Side-chain changes in a minibinder against a MarR family regulator

The surface covered by this binder was mostly helical, with a hydrophobic strip near the target's N terminus running into a polar area rich in arginine and lysine. The target was a MarR family DNA-binding transcriptional regulator from Alphaproteobacteria, and the binder was a 64-residue minibinder with three helices. Every structure and binding outcome described here came from computational prediction, and none was measured.

Target sequence: MDVLELESFLPYRLYRLADAVSREFSKVYKDRHGLTRPEWRTLSGLGQRGTMTATALGEQSAMHKTKVSRAVAELERRRWLTRTTDENDRRVEHLTLTKAGLAAYREMVPLAKAFERELLAKLSASERAAISDGLAALEGALGKG

Starting binder: SFSVDELKEYFFNILVEVMKERGASPEEIAEIEREFDRYESGEVPDDDEADARDDNMFYSFFAR

Computed backbone of the complex, before any changes:
């Protein structure tokens, strides 16, 4: 039976790298606001896109409906978002960041950029260019999501 | 373009499909999907998951 050399298997390597970067970045939003990853993804999704349904948010972020619901409830407890039931379908909720939620999201933007700068500073200019080119090639081959 | 969390999930799903193609049982698939969901939901602290090497479940399956 053939053994898959997992350490050299590109999908595994990319998963490991994405996971490692995701874990390091999570320290930023955990330290700043005590957010879990689902809460951060909810906040950033709404901050980026404005008003969204809970369904659209779950689909965009690839989160299970239960995780979205729990994250929304916590952000609502913080008074960072409001929910409004759709006038025509009570199963549909529209989620919008409050002024406080939007401020919290906007505060995170420079912290995210600082994280990116610190990560890239560990690389040479040629390594940064190679990574940018490689990612663009993979995105093109996979079709942008 | 993809965010880091989107890339992580994208390639996680590819690895699950490879497991299925190589004969992973429904129980093995359910277990790895449960661990991924627990980690992503915040039910397990990220620091503990990093030290636990959650990707070893993939390694254990593929090394057999």

In the starting model, binder helix 1 laid F11, F12, I14, L15 and V18 along the strip formed by target F9, P11, Y12, L14 and Y15. Nearer the start of that helix, D5, K8 and E9 paired with target R37, D19 and R41, respectively. Acidic residues in and just after binder helix 2 reached target R37, K67 and R70, while binder helix 3 placed F58, Y59 and F62 against the target's N-terminal region. Each mutant was made from the best design so far and compared with it.

1. F12L in the binder weakened predicted binding and was dropped. The phenylalanine, in helix 1, had rested against target Y15, and with leucine the binder could not be placed reliably on the target. Leucine is still hydrophobic but is smaller and lacks a flat ring, so the likely loss was aromatic packing against the tyrosine.

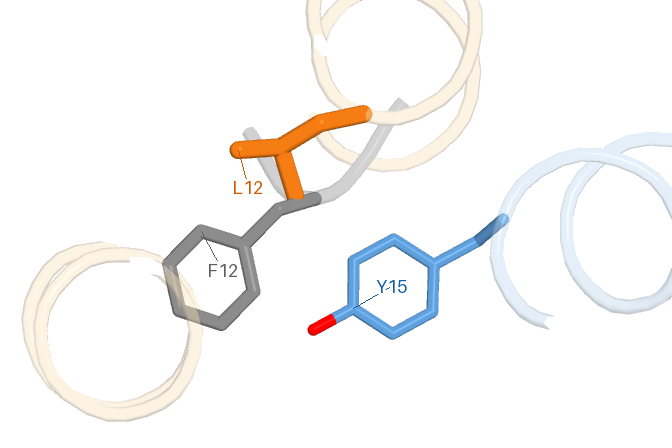
Binder F12L beside target Y15, with the old side chain in gray, the new one in orange and the target in blue. Dashes in these pictures mark polar contacts in a single prediction; the discussion ignores those that don't recur across predictions.

2. Computationally, the binder carrying V4L and Y10W bound less favorably than the best design so far, and neither change was kept. In helix 1, V4 had fitted against target A18, V21 and S22, while Y10 had touched target L142. The mutant gave no dependable pose. Both changes added bulk, so crowding was plausible, but either could have been responsible.

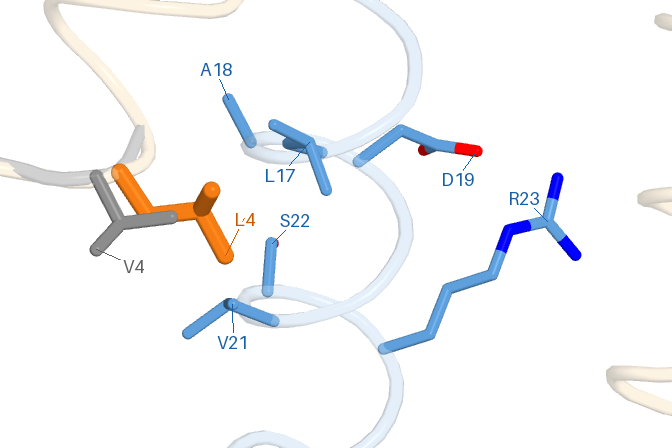
Binder V4L near target A18, V21 and S22, with the mutant laid onto the earlier design's pose.

3. D5V made the binder less sticky toward the target in the prediction, so the aspartate stayed. From helix 1, it had formed a hydrogen bond with target S22 and a salt bridge with target R37, and had lain against target R41. The mutant's placement was uncertain, but a valine side chain can make neither polar interaction, which probably accounted for the decline.

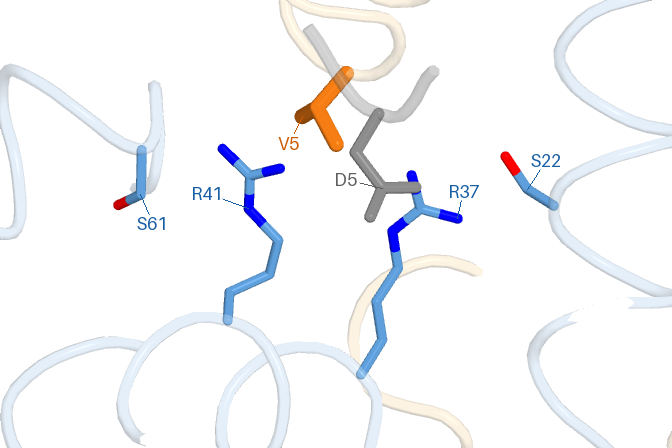
Binder D5V with target S22, R37, R41 and S61.

4. K8R and D46Y together left predicted binding about as it was and were not carried forward. Arginine in helix 1 kept the lysine's salt bridge to target D19 and its packing with target Y15 and A18. It lost the hydrogen bond to target S22 and now touched the similarly charged target R37. In the loop before helix 3, Y46 met target R23, where the aspartate had lacked a steady partner, and the backbone of binder F2 gained a hydrogen bond to target E139. The gains and losses may have offset each other.

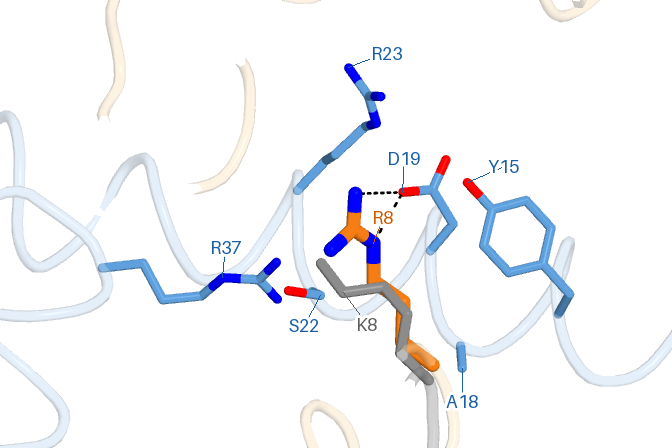
Binder K8R among target Y15, A18, D19, S22 and R37.

5. With G42Q, the binder's computed binding compared unfavorably with the best design so far, and the change was discarded. G42 sat in the loop after helix 2 without a lasting target contact, and the mutant had no trustworthy pose, so contacts did not explain the result. Glycine can adopt backbone angles that other residues find difficult, and this loop may have needed that freedom.

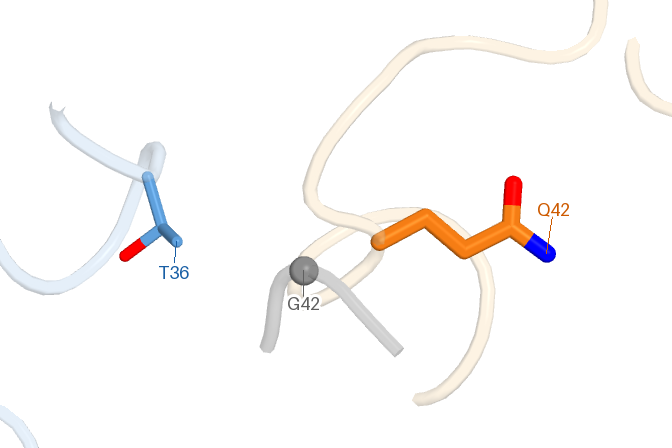
Binder G42Q near target T36.

6. F11L left the modelled binder no more or less sticky, so the starting design remained the best so far. Leucine at this helix 1 position preserved the packing against target L14 and Y15 but no longer reached target P11. That suggested the ring was dispensable here, in contrast to neighboring binder F12, where the same substitution had carried a cost.

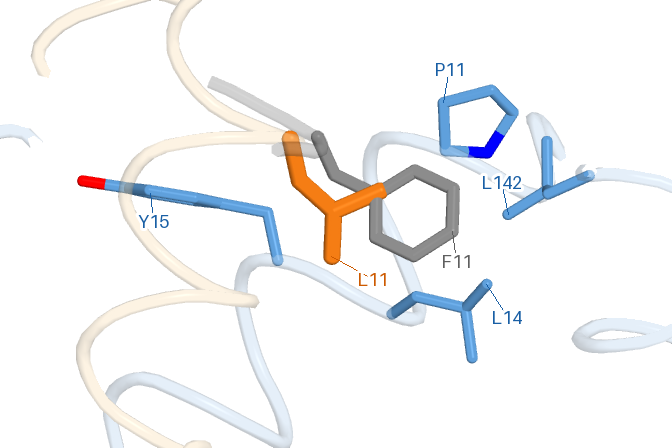
Binder F11L with target P11, L14, Y15 and L142.

7. The pair R22M and E40L weakened predicted binding and was set aside. R22 in helix 1 had leaned on target L4, and E40 in helix 2 had formed a salt bridge with target R37. No reliable complex emerged for the mutant. Removing an acid from beside a basic patch was a reasonable explanation, although its effect could not be separated from that of R22M.

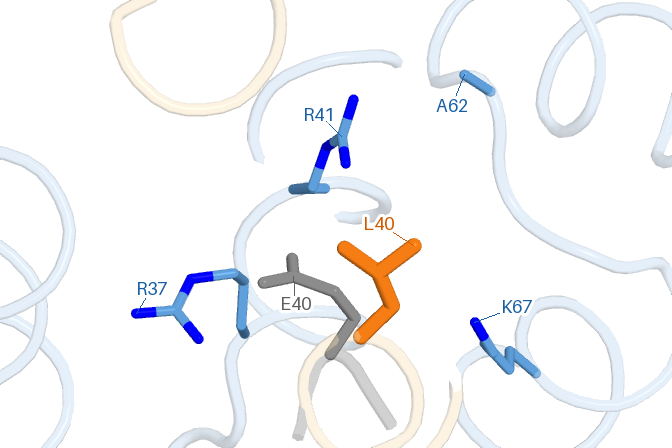
Binder E40L near target R37, R41, A62 and K67, with the mutant superimposed on the earlier design's pose.

8. Computationally, the binder carrying D51S and Y59R, both in helix 3, bound far more favorably and became the best design so far. D51 had had no steady partner, whereas S51 hydrogen-bonded to target D19 and lay against target R23. Y59 had packed against target L6 and E7, whereas R59 made a salt bridge with that glutamate and a hydrogen bond to target Y12, despite lying close to the positive target R16. Binder D46 and the backbone of binder D47 also engaged target R23. Serine plausibly suited the neighborhood of a target aspartate better than another acid did, and arginine complemented the glutamate, but neither change was tested alone.

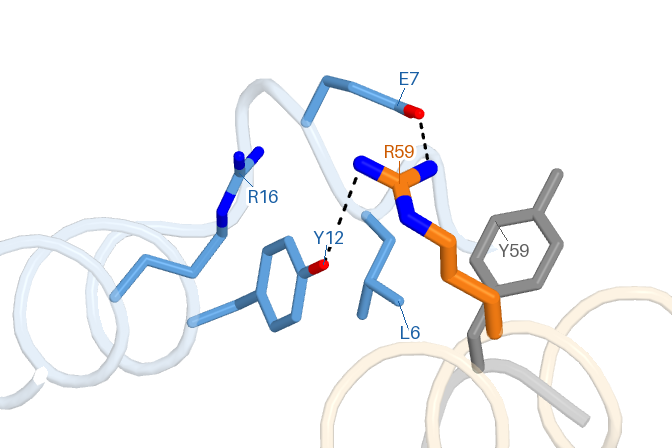
Binder Y59R with target L6, E7, Y12 and R16.

9. F11T made the binder stickier in the prediction and was carried forward with D51S and Y59R. Threonine kept contact with target L14 and Y15 and gave up target P11. Nearby in helix 1, L7 gained packing against target A18. Meanwhile, binder K8 lost its hydrogen bond to target S22, and binder D46 and D47 lost their polar links to target R23. A smaller side chain may have let the helix settle differently, though the contacts alone did not explain the gain. Leucine had touched the same target residues without benefit, albeit in a different background.

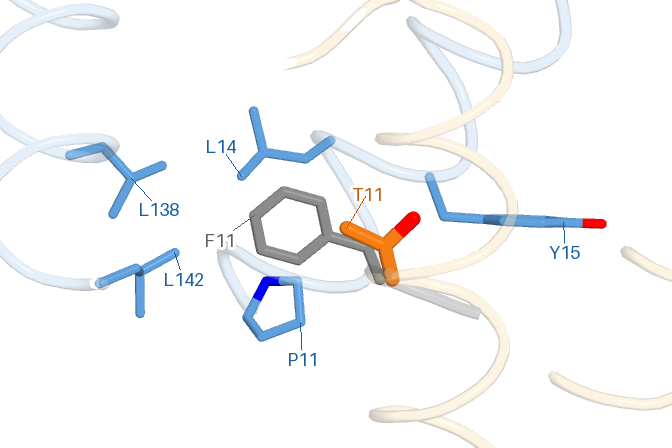
Binder F11T among target P11, L14, Y15, L138 and L142.

10. F58N greatly weakened predicted binding and was rejected. This helix 3 phenylalanine had packed against target Y15, and the mutant had no well-defined position on the target. A short, polar asparagine presumably could not cover the tyrosine as the ring had. Together with F12L, this pointed to target Y15 as a central packing site.

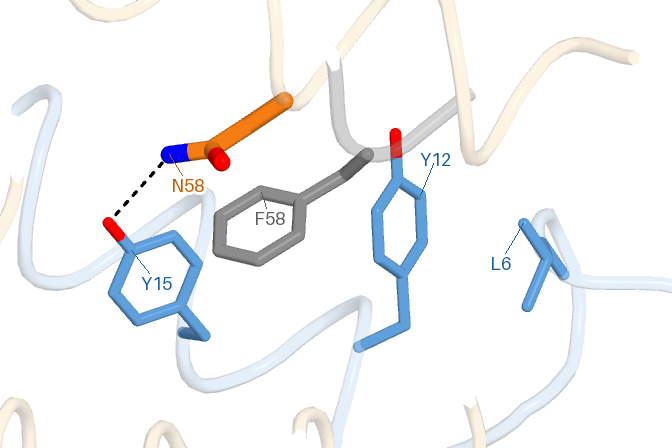
Binder F58N with target L6, Y12 and Y15.

11. The F36I mutant was computed to bind less favorably than the best design so far and was not kept. Both the old and new side chains, in helix 2, only grazed target Y15. Elsewhere, binder R59 lost its hydrogen bond to target Y12, while binder F2 and F58 gained packing with target L142 and Y12, respectively. The effect was probably indirect, perhaps because the phenylalanine helped position the binder's own helices.

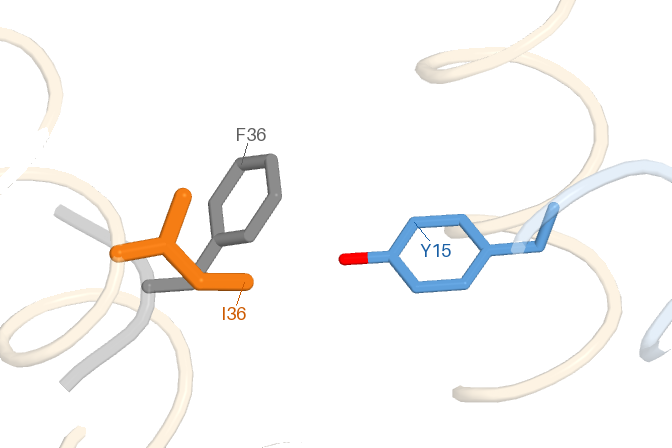
Binder F36I near target Y15.

12. E9V left the binder about as sticky as before in the model, and the glutamate was retained. This helix 1 position exchanged a salt bridge with target R41 for packing against target A62. Binder D5 picked up a salt bridge to that same arginine, and binder T11 reached target P11. Such compensation could explain why valine was tolerated here but not at binder position 5.

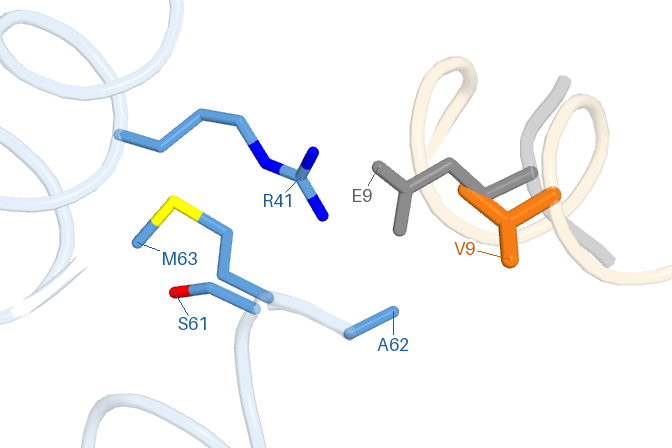
Binder E9V with target R41, S61, A62 and M63.

13. T11G and L15F together sharply weakened predicted binding, and both were dropped. In helix 1, T11 had touched target L14 and Y15, while L15 had nestled among target F9, P11, Y12 and Y15. The mutant's binding position could not be established. Glycine removes side-chain packing and tends to destabilize helices, and phenylalanine may have been too large for the leucine's site. Either or both could have caused the loss.

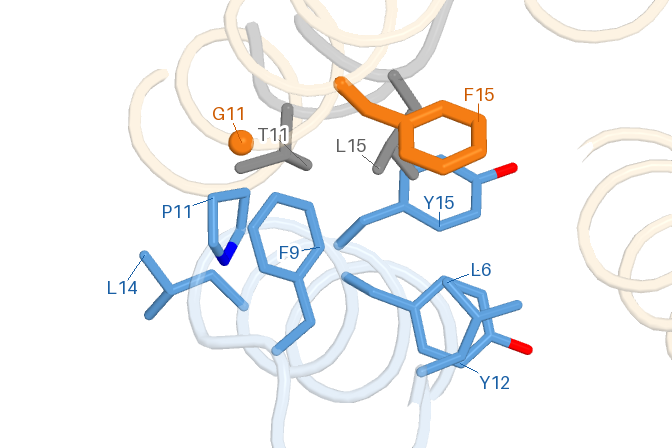
Binder T11G and L15F with target F9, P11, Y12, L14 and Y15.

14. Computationally, V18R compared unfavorably with the best design so far, so the valine stayed. Both side chains packed against target F9 from helix 1. In the mutant, binder D46 and D47 regained their links to target R23, but the positive binder K8 also lay close to that arginine. A compact nonpolar residue probably suited the phenylalanine better than a long charged one, although the mixed contact changes left the cause uncertain.

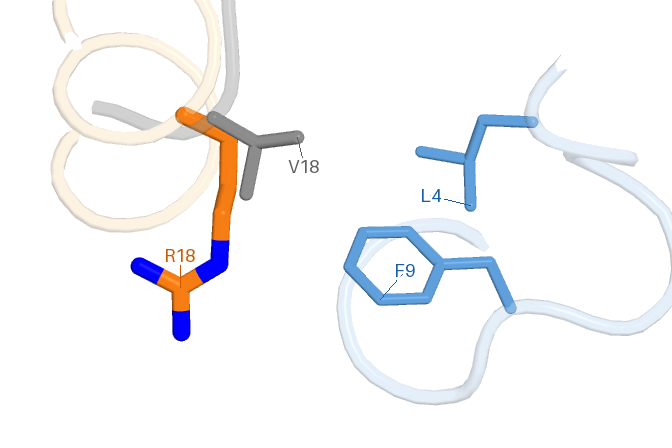
Binder V18R beside target L4 and F9.

15. D54I made the binder far stickier in the prediction, and this mutant became the best design so far. Like the aspartate before it, the isoleucine in helix 3 only brushed target Y15, so direct contact did not explain the size of the gain. Elsewhere, binder K8 recovered its hydrogen bond to target S22, binder Y39 packed against and hydrogen-bonded to target D19, and binder T11 lost touch with target L14. Replacing a charge with a hydrophobic group at the edge of the nonpolar patch may have improved the binder's own packing or made that region easier to bury.

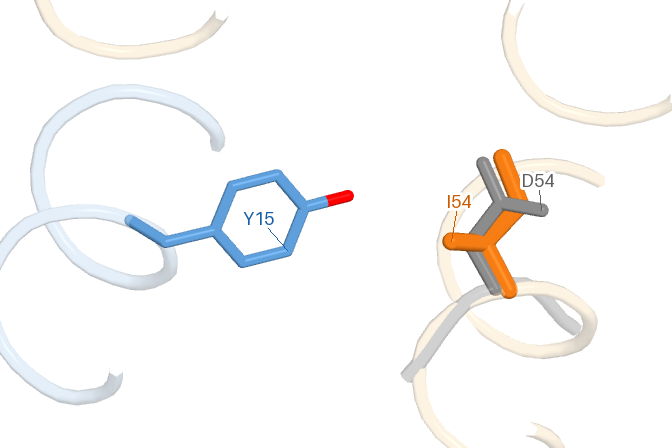
Binder D54I near target Y15.

16. R22H left predicted binding essentially unchanged and was not adopted. In the best design so far, this arginine near the end of helix 1 had hydrogen-bonded to the backbone of target D2, whereas histidine rested against target M1. Chain ends are often mobile, so exchanging one terminal contact for another may have mattered little.

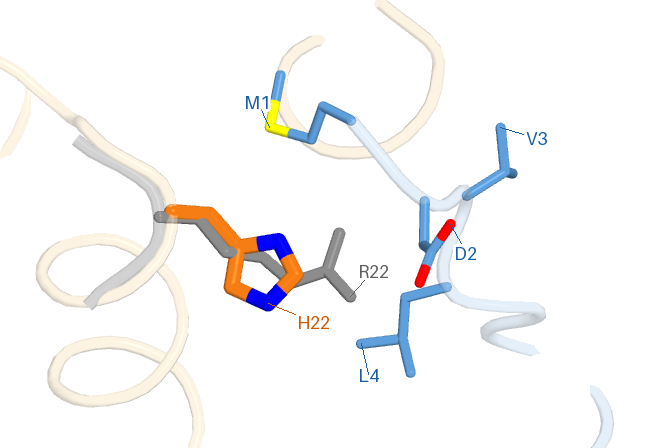
Binder R22H with target M1, D2, V3 and L4.

The best design overall was mutant 15, which carried F11T, D51S, D54I and Y59R. It was predicted to bind far better than the starting design, and its interface was modelled with confidence.

Final binder: SFSVDELKEYTFNILVEVMKERGASPEEIAEIEREFDRYESGEVPDDDEASARIDNMFRSFFAR

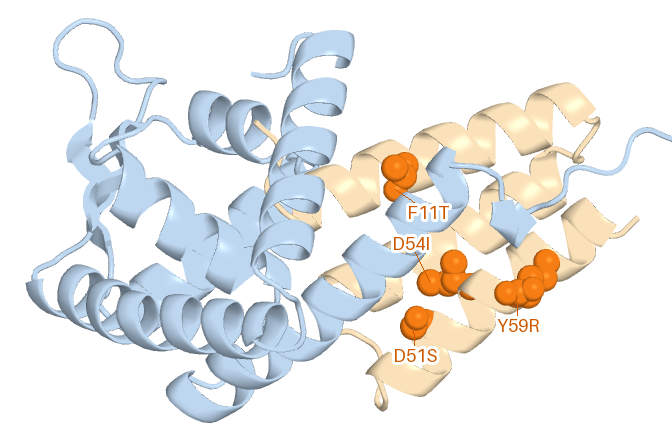
The whole final complex, with the target in pale blue, the binder in pale orange and the side chains changed by F11T, D51S, D54I and Y59R as orange spheres.

For this target, the predictions favored a hydrophobic center built around target Y15. That meant aromatic rings at binder positions 12 and 58, leucine at 15 among target F9, P11, Y12 and Y15, and a compact nonpolar residue at 18. Binder position 11 needed no ring and did better with threonine. Just off the interface, the binder fared better with phenylalanine than isoleucine at 36, and much better with isoleucine than aspartate at 54.

Around that center, the predictions favored polar groups matched to their partners. In the final model, binder D5 and E40 faced target R37, binder K8, Y39 and S51 engaged target D19, and binder R59 reached target E7 and Y12, with S51 and R59 supported only as a pair. Further binder acids met target R16, R23, K30, K67 and R70. Binder positions 9 and 22 tolerated valine and histidine, respectively.

The binder changes to avoid, according to the predictions, were removing the rings at 12 or 58, replacing the acid at 5 with valine, putting arginine at 18 and exchanging the loop glycine at 42 for glutamine. Three paired changes were also disfavored: extra bulk at 4 and 10, nonpolar residues at 22 and 40, and glycine at 11 with phenylalanine at 15.